Substitutions in an antibody Fv designed against an allene oxide cyclase barrel-like protein

A glutamate on one loop of the target sits in unusually mixed company: in the starting model, arginines, a phenylalanine and a like-charged aspartate of the antibody all gather around it. The target is an allene oxide cyclase barrel-like domain-containing protein from Streptomycetaceae, possibly a single domain of it, and the binder is an antibody Fv. All structures and effects on binding here are a prediction model's presumably reasonable estimates, not measurements.

Target sequence: MSGDANTEISFNGLKEISHIEMHLPESGKEGPGTTVTFYCELLDADGRQIGKTVEGFGQVYLDPADKRVKELVTATDELADGSIFWTGVIDIESIIKGEPQIARAFGTSGRYRGKVGTRSLTIVGREDATTTVFTTEISLTD

Starting Fv, numbered sequentially along each chain: VH: EVQLQQSGAELVKPGASVKLSCTASGFDVRIHPIHWVKQRPEQGLEWIGRIDLLFLRVRYDPKFQGKATITADTSSNSAYLQVSSLTSEDTAVYYCARADYDTDALDYWGQGTSVTVSS VL: DIQMTQTTSSLSASLGDRVTISCRASQDISNYLNWYQQKPDGTVKLLIYYASELQSGVPSRFSGSGSGTDYSLTISNLEQEDVATYFCQQDYTEYDTFGGGTKLEIK

Co-folded model of the target and the binder:
Amino acid sequence: MSGDANTEISFNGLKEISHIEMHLPESGKEGPGTTVTFYCELLDADGRQIGKTVEGFGQVYLDPADKRVKELVTATDELADGSIFWTGVIDIESIIKGEPQIARAFGTSGRYRGKVGTRSLTIVGREDATTTVFTTEISLTD
Amino acid sequence: EVQLQQSGAELVKPGASVKLSCTASGFDVRIHPIHWVKQRPEQGLEWIGRIDLLFLRVRYDPKFQGKATITADTSSNSAYLQVSSLTSEDTAVYYCARADYDTDALDYWGQGTSVTVSS
Amino acid sequence: DIQMTQTTSSLSASLGDRVTISCRASQDISNYLNWYQQKPDGTVKLLIYYASELQSGVPSRFSGSGSGTDYSLTISNLEQEDVATYFCQQDYTEYDTFGGGTKLEIK
């Protein structure tokens, strides 16, 4: 049995440039019930693009347990050597205050296939209504 | 405790502009929308608009589009209402109020700022 | 644009009375209807939200009812501190609108 694959993979300090489109509820009111579609560029510390995030989708809701506005997010990172699906619940107040938000990550192809772990988002800034910059950490293991 | 503290009374000339402030304590203006409401003497309440910093949107009643400008400053936890090209019709008390996503209502109100436009 | 109508602009009642204030919307607003109290000094408070939900700290003698286009605020066992103007407001659409107000006085 050949099992000499790298058991841990990490990406530290990635810059994520997220481009978002909001889809308001039928009422036309912003807030819970809004959905978001998005895509991102993923850059390394030198500013080189190493991948992109595709099929980004978020659902904004009011959590009845704590009355906080949350976003359920799913997306896929496409990298040169494979893909990583990630999903999580973002606490909106926490993320805009700079607290890291942690999503679950699942390697879906290539070098990452079968690995699982975390994908974090920490806000750097909101450049305008459609563009938010994060720092992102990805950690996968068998 | 939640509070909204508004700036003091204004006496202004026709044709000028005025900028009113609303400072929040006990909550973050990035999380809760701030609404502005006008009340002319012996008249009812009239919704001007709101600013929502969570979703980065400003909405105005069409009657106030181009007349009113709503802004905010997160560093001072404050919202502002500017009313331009003042006329006697702008003589009013102006309230700010907080919205809450749970109730979708204006659950806390400022004390109001009186603006008098006199020639 | 949704218009909110309070046809009674003022009313007088005695202490201990039960009073009902009506509000009509120009279209169905699906219970997205709030009630506010404005005291004579200008202080404004939320009383009722979503047509019938009592705001925290508001006395239980206040109640809201209605659906569709027709809504009511009821004050039972009227007290002196209830002297105020009462406004309905819809928040069904992206643009809020208030009713014209109903001024309540004690005889």

The glutamate is target E30, which forms salt bridges with heavy-chain R50 and R59. Its neighbour, target K29, meets CDR-H3 and CDR-L3, while CDR-H2 covers a hydrophobic patch comprising target M22, V60, V69 and I92. Each trial modifies the running best, initially the starting design.

Trial 1. Heavy-chain I31V+F55L+L56F is predicted to impair binding severely. Beforehand, I31 rests against target E93 and I96, F55 against target M22, E30, G31, T34 and V60, and L56 against target R126 and A129. The variant cannot be placed reliably, so its contacts are unknown. Losing the ring at position 55 is a plausible cause, but the substitutions cannot be separated.

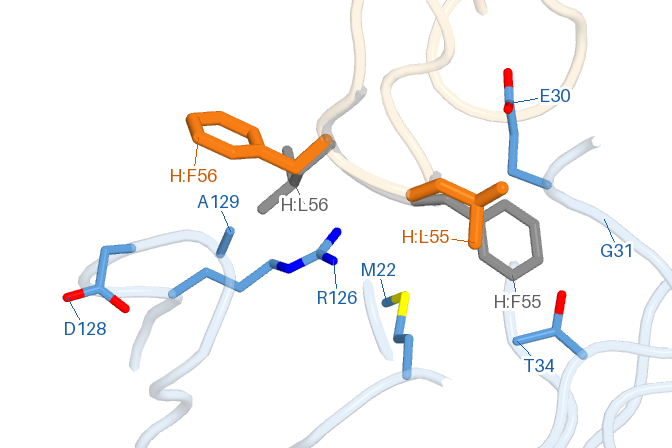
Heavy-chain F55L+L56F, laid onto the earlier pose, is shown near target M22, E30, R126 and A129, with old side chains gray, new ones orange and target residues blue. The close-ups each come from a single predicted structure, whose polar contacts are dashed; only those that persist from model to model count as bonds in the text.

Trial 2. With heavy-chain D28N+D52E+R59K, the modelled interaction gets much weaker. Originally D28 grazes target K97, D52 lies against target E30, and R59 both pairs with E30 and hydrogen-bonds to the target G28 backbone. No dependable pose emerges. A longer acid may worsen the repulsion from E30, and lysine may not reproduce arginine's hydrogen bonding, although both charges are conserved.

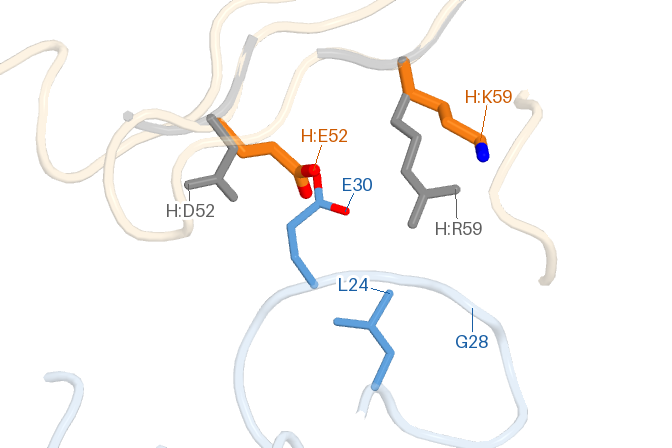
Heavy-chain D52E+R59K is laid onto the earlier pose beside target L24, G28 and E30.

Trial 3. Heavy-chain R57S is predicted to diminish binding. Serine keeps this CDR-H2 position in contact with target E30 and adds a hydrogen bond to it. However, heavy-chain D52 no longer packs against E30, and heavy-chain R59 loses its bond to target G28. The new hydrogen bond apparently does not compensate for a much smaller side chain.

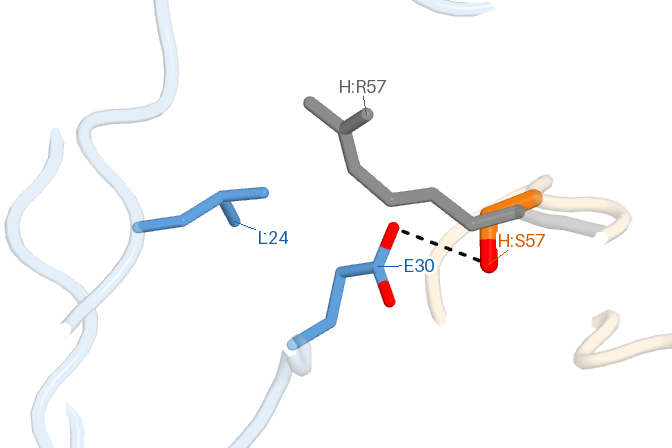
Heavy-chain R57S is shown with target L24 and E30.

Trial 4. Heavy-chain L54M is predicted to improve binding, and the variant becomes the running best. Like leucine, methionine lies against target V69 and I92 and keeps a backbone hydrogen bond to target R126. The differences arise elsewhere: heavy-chain F55 reaches target I92, heavy-chain R57 reaches target M22, and light-chain E94 bonds backbone to backbone with target S27, while heavy-chain R59 loses its salt bridge. The flexible, unbranched side chain may let CDR-H2 settle more closely onto the hydrophobic patch.

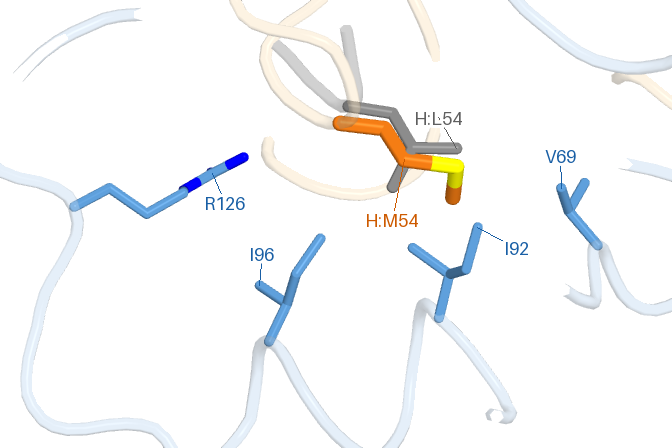
Heavy-chain L54M is shown among target V69, I92, I96 and R126.

Trial 5. After heavy-chain I31V+D104S and light-chain Y92F, the modelled interface deteriorates sharply. Valine retains the contact with target E93, and phenylalanine, like tyrosine, only skirts target S27 and K29. The clearest change is in CDR-H3, where serine gives up the salt bridge from D104 to target K29 and heavy-chain Y101 leaves target G31. Loss of the charge pair may contribute, though it is not tested alone.

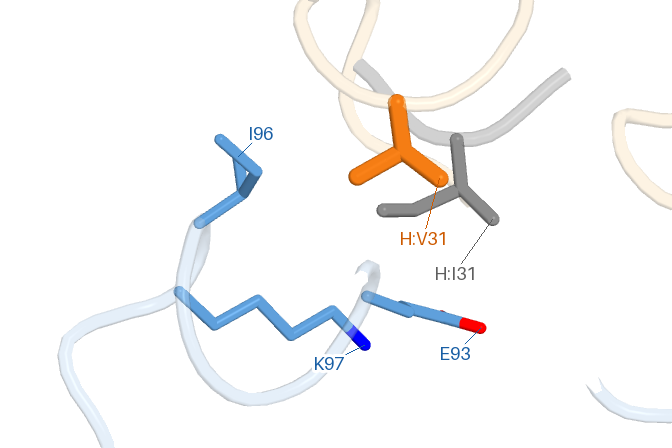
Heavy-chain I31V is shown beside target E93, I96 and K97.

Trial 6. Heavy-chain F55I makes predicted binding far weaker. The phenylalanine spans target M22, E30, G31, V60 and I92, linking the loop to the hydrophobic patch, whereas the isoleucine variant has no trustworthy pose. This single substitution suggests that hydrophobicity is insufficient here and that the site favors a broad, flat ring.

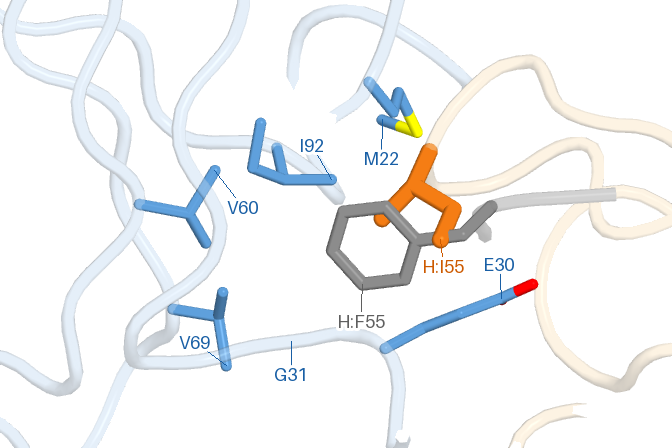
Heavy-chain F55I is shown with target M22, E30, G31, V60, V69 and I92.

Trial 7. Heavy-chain Y101V with light-chain D91T+E94I is predicted to diminish binding greatly. Tyrosine covers target G31, P32 and V69, of which valine reaches only V69. In the light chain, T91 preserves the backbone hydrogen bond to target K29, while I94 stays against target G28 but loses the bond to S27. Gains elsewhere, including a restored salt bridge from heavy-chain R59 to target E30, do not compensate. Reduced coverage of the loop and the removal of acids near K29 could both matter.

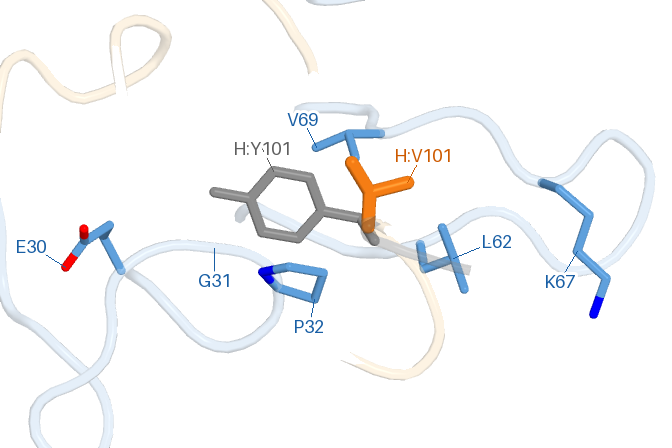
Heavy-chain Y101V is shown near target G31, P32, L62 and V69.

Trial 8. Heavy-chain I31T with light-chain Y32E+T93N is predicted to boost binding, and these substitutions join heavy-chain L54M in the running best. Heavy-chain T31 keeps the contact with target E93, and light-chain position 32 has no consistent contact before or after. Light-chain N93 makes a backbone hydrogen bond to target K29, which threonine only brushed, and light-chain D96 gains a salt bridge to the same lysine. Heavy-chain D102 shifts its packing from target K67 to L62. Fuller engagement of K29 is a reasonable explanation, but no single substitution can be credited.

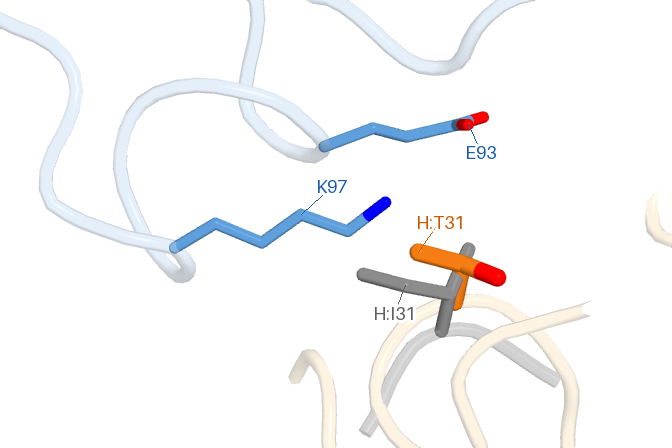
Heavy-chain I31T is shown beside target E93 and K97.

Trial 9. Light-chain D96G leaves predicted binding about the same, and the running best stands. Glycine removes the salt bridge to target K29, and light-chain N93 loses its bond there too, but heavy-chain D104 now pairs with the lysine. One nearby acid seems able to stand in for another.

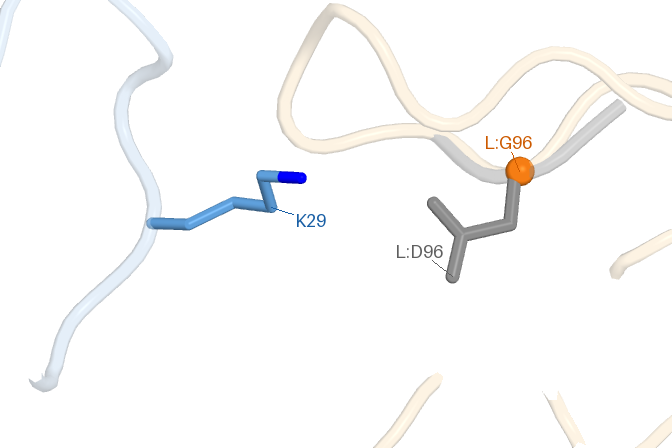
Light-chain D96G is shown with target K29.

Trial 10. With heavy-chain D52Y+R59H+D104E, predicted binding is much weaker. Tyrosine replaces a like charge with packing against target E30, histidine hydrogen-bonds to E30 in place of arginine's bond to target G28, and E104 forms a salt bridge with target K29. Meanwhile, light-chain N93 and D96 release K29, and heavy-chain Y101 leaves target P32 while gaining L62. These mixed changes do not readily explain so large a decline.

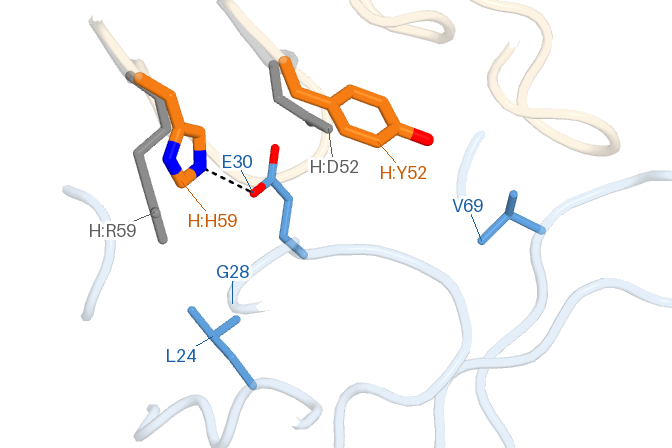
Heavy-chain D52Y+R59H is shown with target L24, G28, E30 and V69.

Trial 11. Heavy-chain R30P is predicted to impair binding markedly. This CDR-H1 arginine lies along the helical target residues I96 and K97 and hydrogen-bonds to the I96 backbone. Proline retains only the packing against I96, and light-chain N93 and D96 also lose their hold on target K29. Proline cannot donate a hydrogen bond and restricts the backbone, either of which might unsettle the Fv.

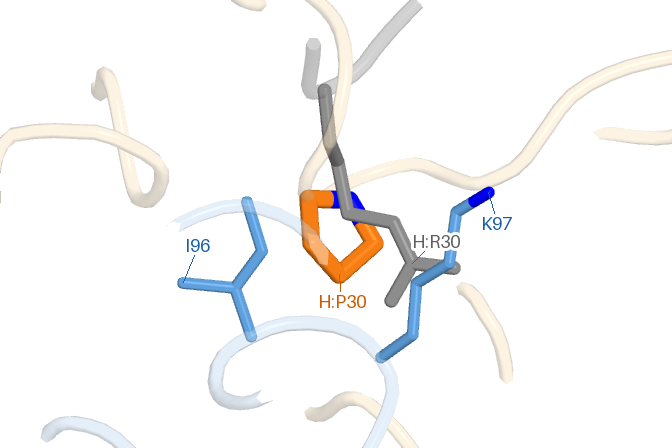
Heavy-chain R30P is shown against target I96 and K97.

Trial 12. Under heavy-chain D28E+Y101M+D104K, the modelled interaction gets far weaker. In the running best, D28 touches target K97, Y101 covers target G31, P32 and V69, and D104 lies at the fringe of target K29. The variant's placement is too uncertain to assign contacts. Removing the aromatic ring and placing a positive charge near K29 are both possible causes.

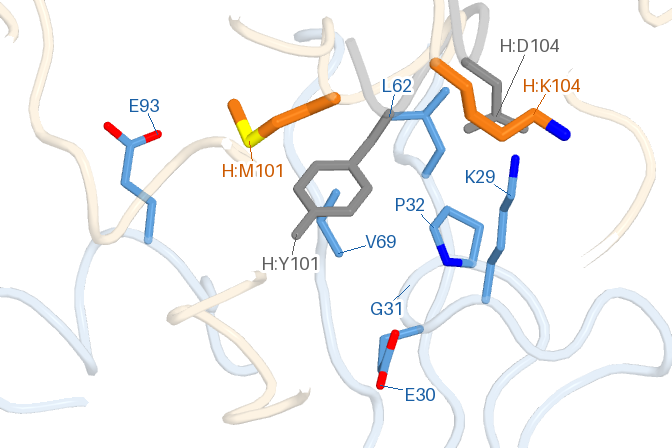
Heavy-chain Y101M+D104K is shown near target K29, G31, P32 and V69.

Trial 13. With heavy-chain F55V, the modelled interface deteriorates severely. Phenylalanine's contacts with the target loop and with target M22, V60 and I92 give way to an unresolved pose. Valine is smaller still than isoleucine and probably cannot span this surface either.

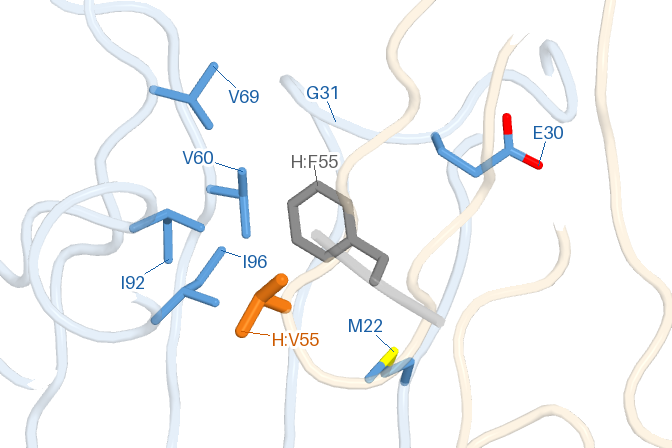
Heavy-chain F55V is shown among target M22, E30, G31, V60 and I92.

Trial 14. Heavy-chain R57I leaves the modelled interaction essentially unchanged and is not carried forward. Isoleucine rests against target M22 and E30 as arginine does. Heavy-chain R59 loses its bond to target G28, while heavy-chain D102 regains packing against target K67. Together with the serine result, this suggests that bulk matters more than charge at position 57.

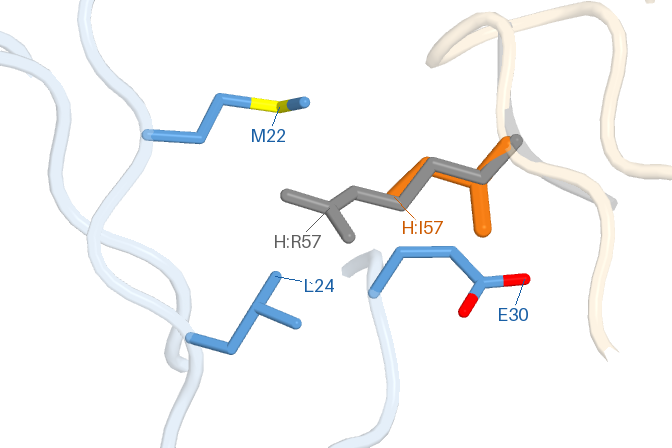
Heavy-chain R57I is shown with target M22, L24 and E30.

The best design overall comes from trial 8 and carries heavy-chain I31T+L54M and light-chain Y32E+T93N. Its predicted binding is far stronger than that of the starting design, and its interface is modelled with confidence.

Final sequence: VH: EVQLQQSGAELVKPGASVKLSCTASGFDVRTHPIHWVKQRPEQGLEWIGRIDLMFLRVRYDPKFQGKATITADTSSNSAYLQVSSLTSEDTAVYYCARADYDTDALDYWGQGTSVTVSS VL: DIQMTQTTSSLSASLGDRVTISCRASQDISNELNWYQQKPDGTVKLLIYYASELQSGVPSRFSGSGSGTDYSLTISNLEQEDVATYFCQQDYNEYDTFGGGTKLEIK

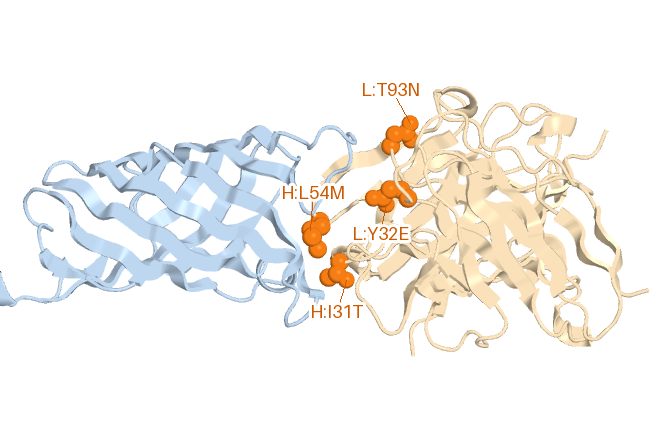
The final complex is shown with the target pale blue, the binder pale orange and side chains that differ from the start as orange spheres.

For this target, the predictions favor a CDR-H2 with phenylalanine at heavy-chain 55 and methionine at 54, together covering target M22, V60, V69 and I92, and a sizeable side chain, charged or not, at 57. They also favor heavy-chain R30 against the target helix at I96 and K97. Less directly, from combined substitutions, they support an aromatic heavy-chain Y101 over target G31 and P32, and retaining heavy-chain D52 and R59 near target E30, whose salt bridge with heavy-chain R50 remains untested. Target K29 appears best served by backbone hydrogen bonds from CDR-L3 and an acidic partner, either light-chain D96 or heavy-chain D104. In the heavy chain, the predictions disfavor branched aliphatic residues at 55, proline at 30, serine at 57 and, more tentatively, a positive charge at 104.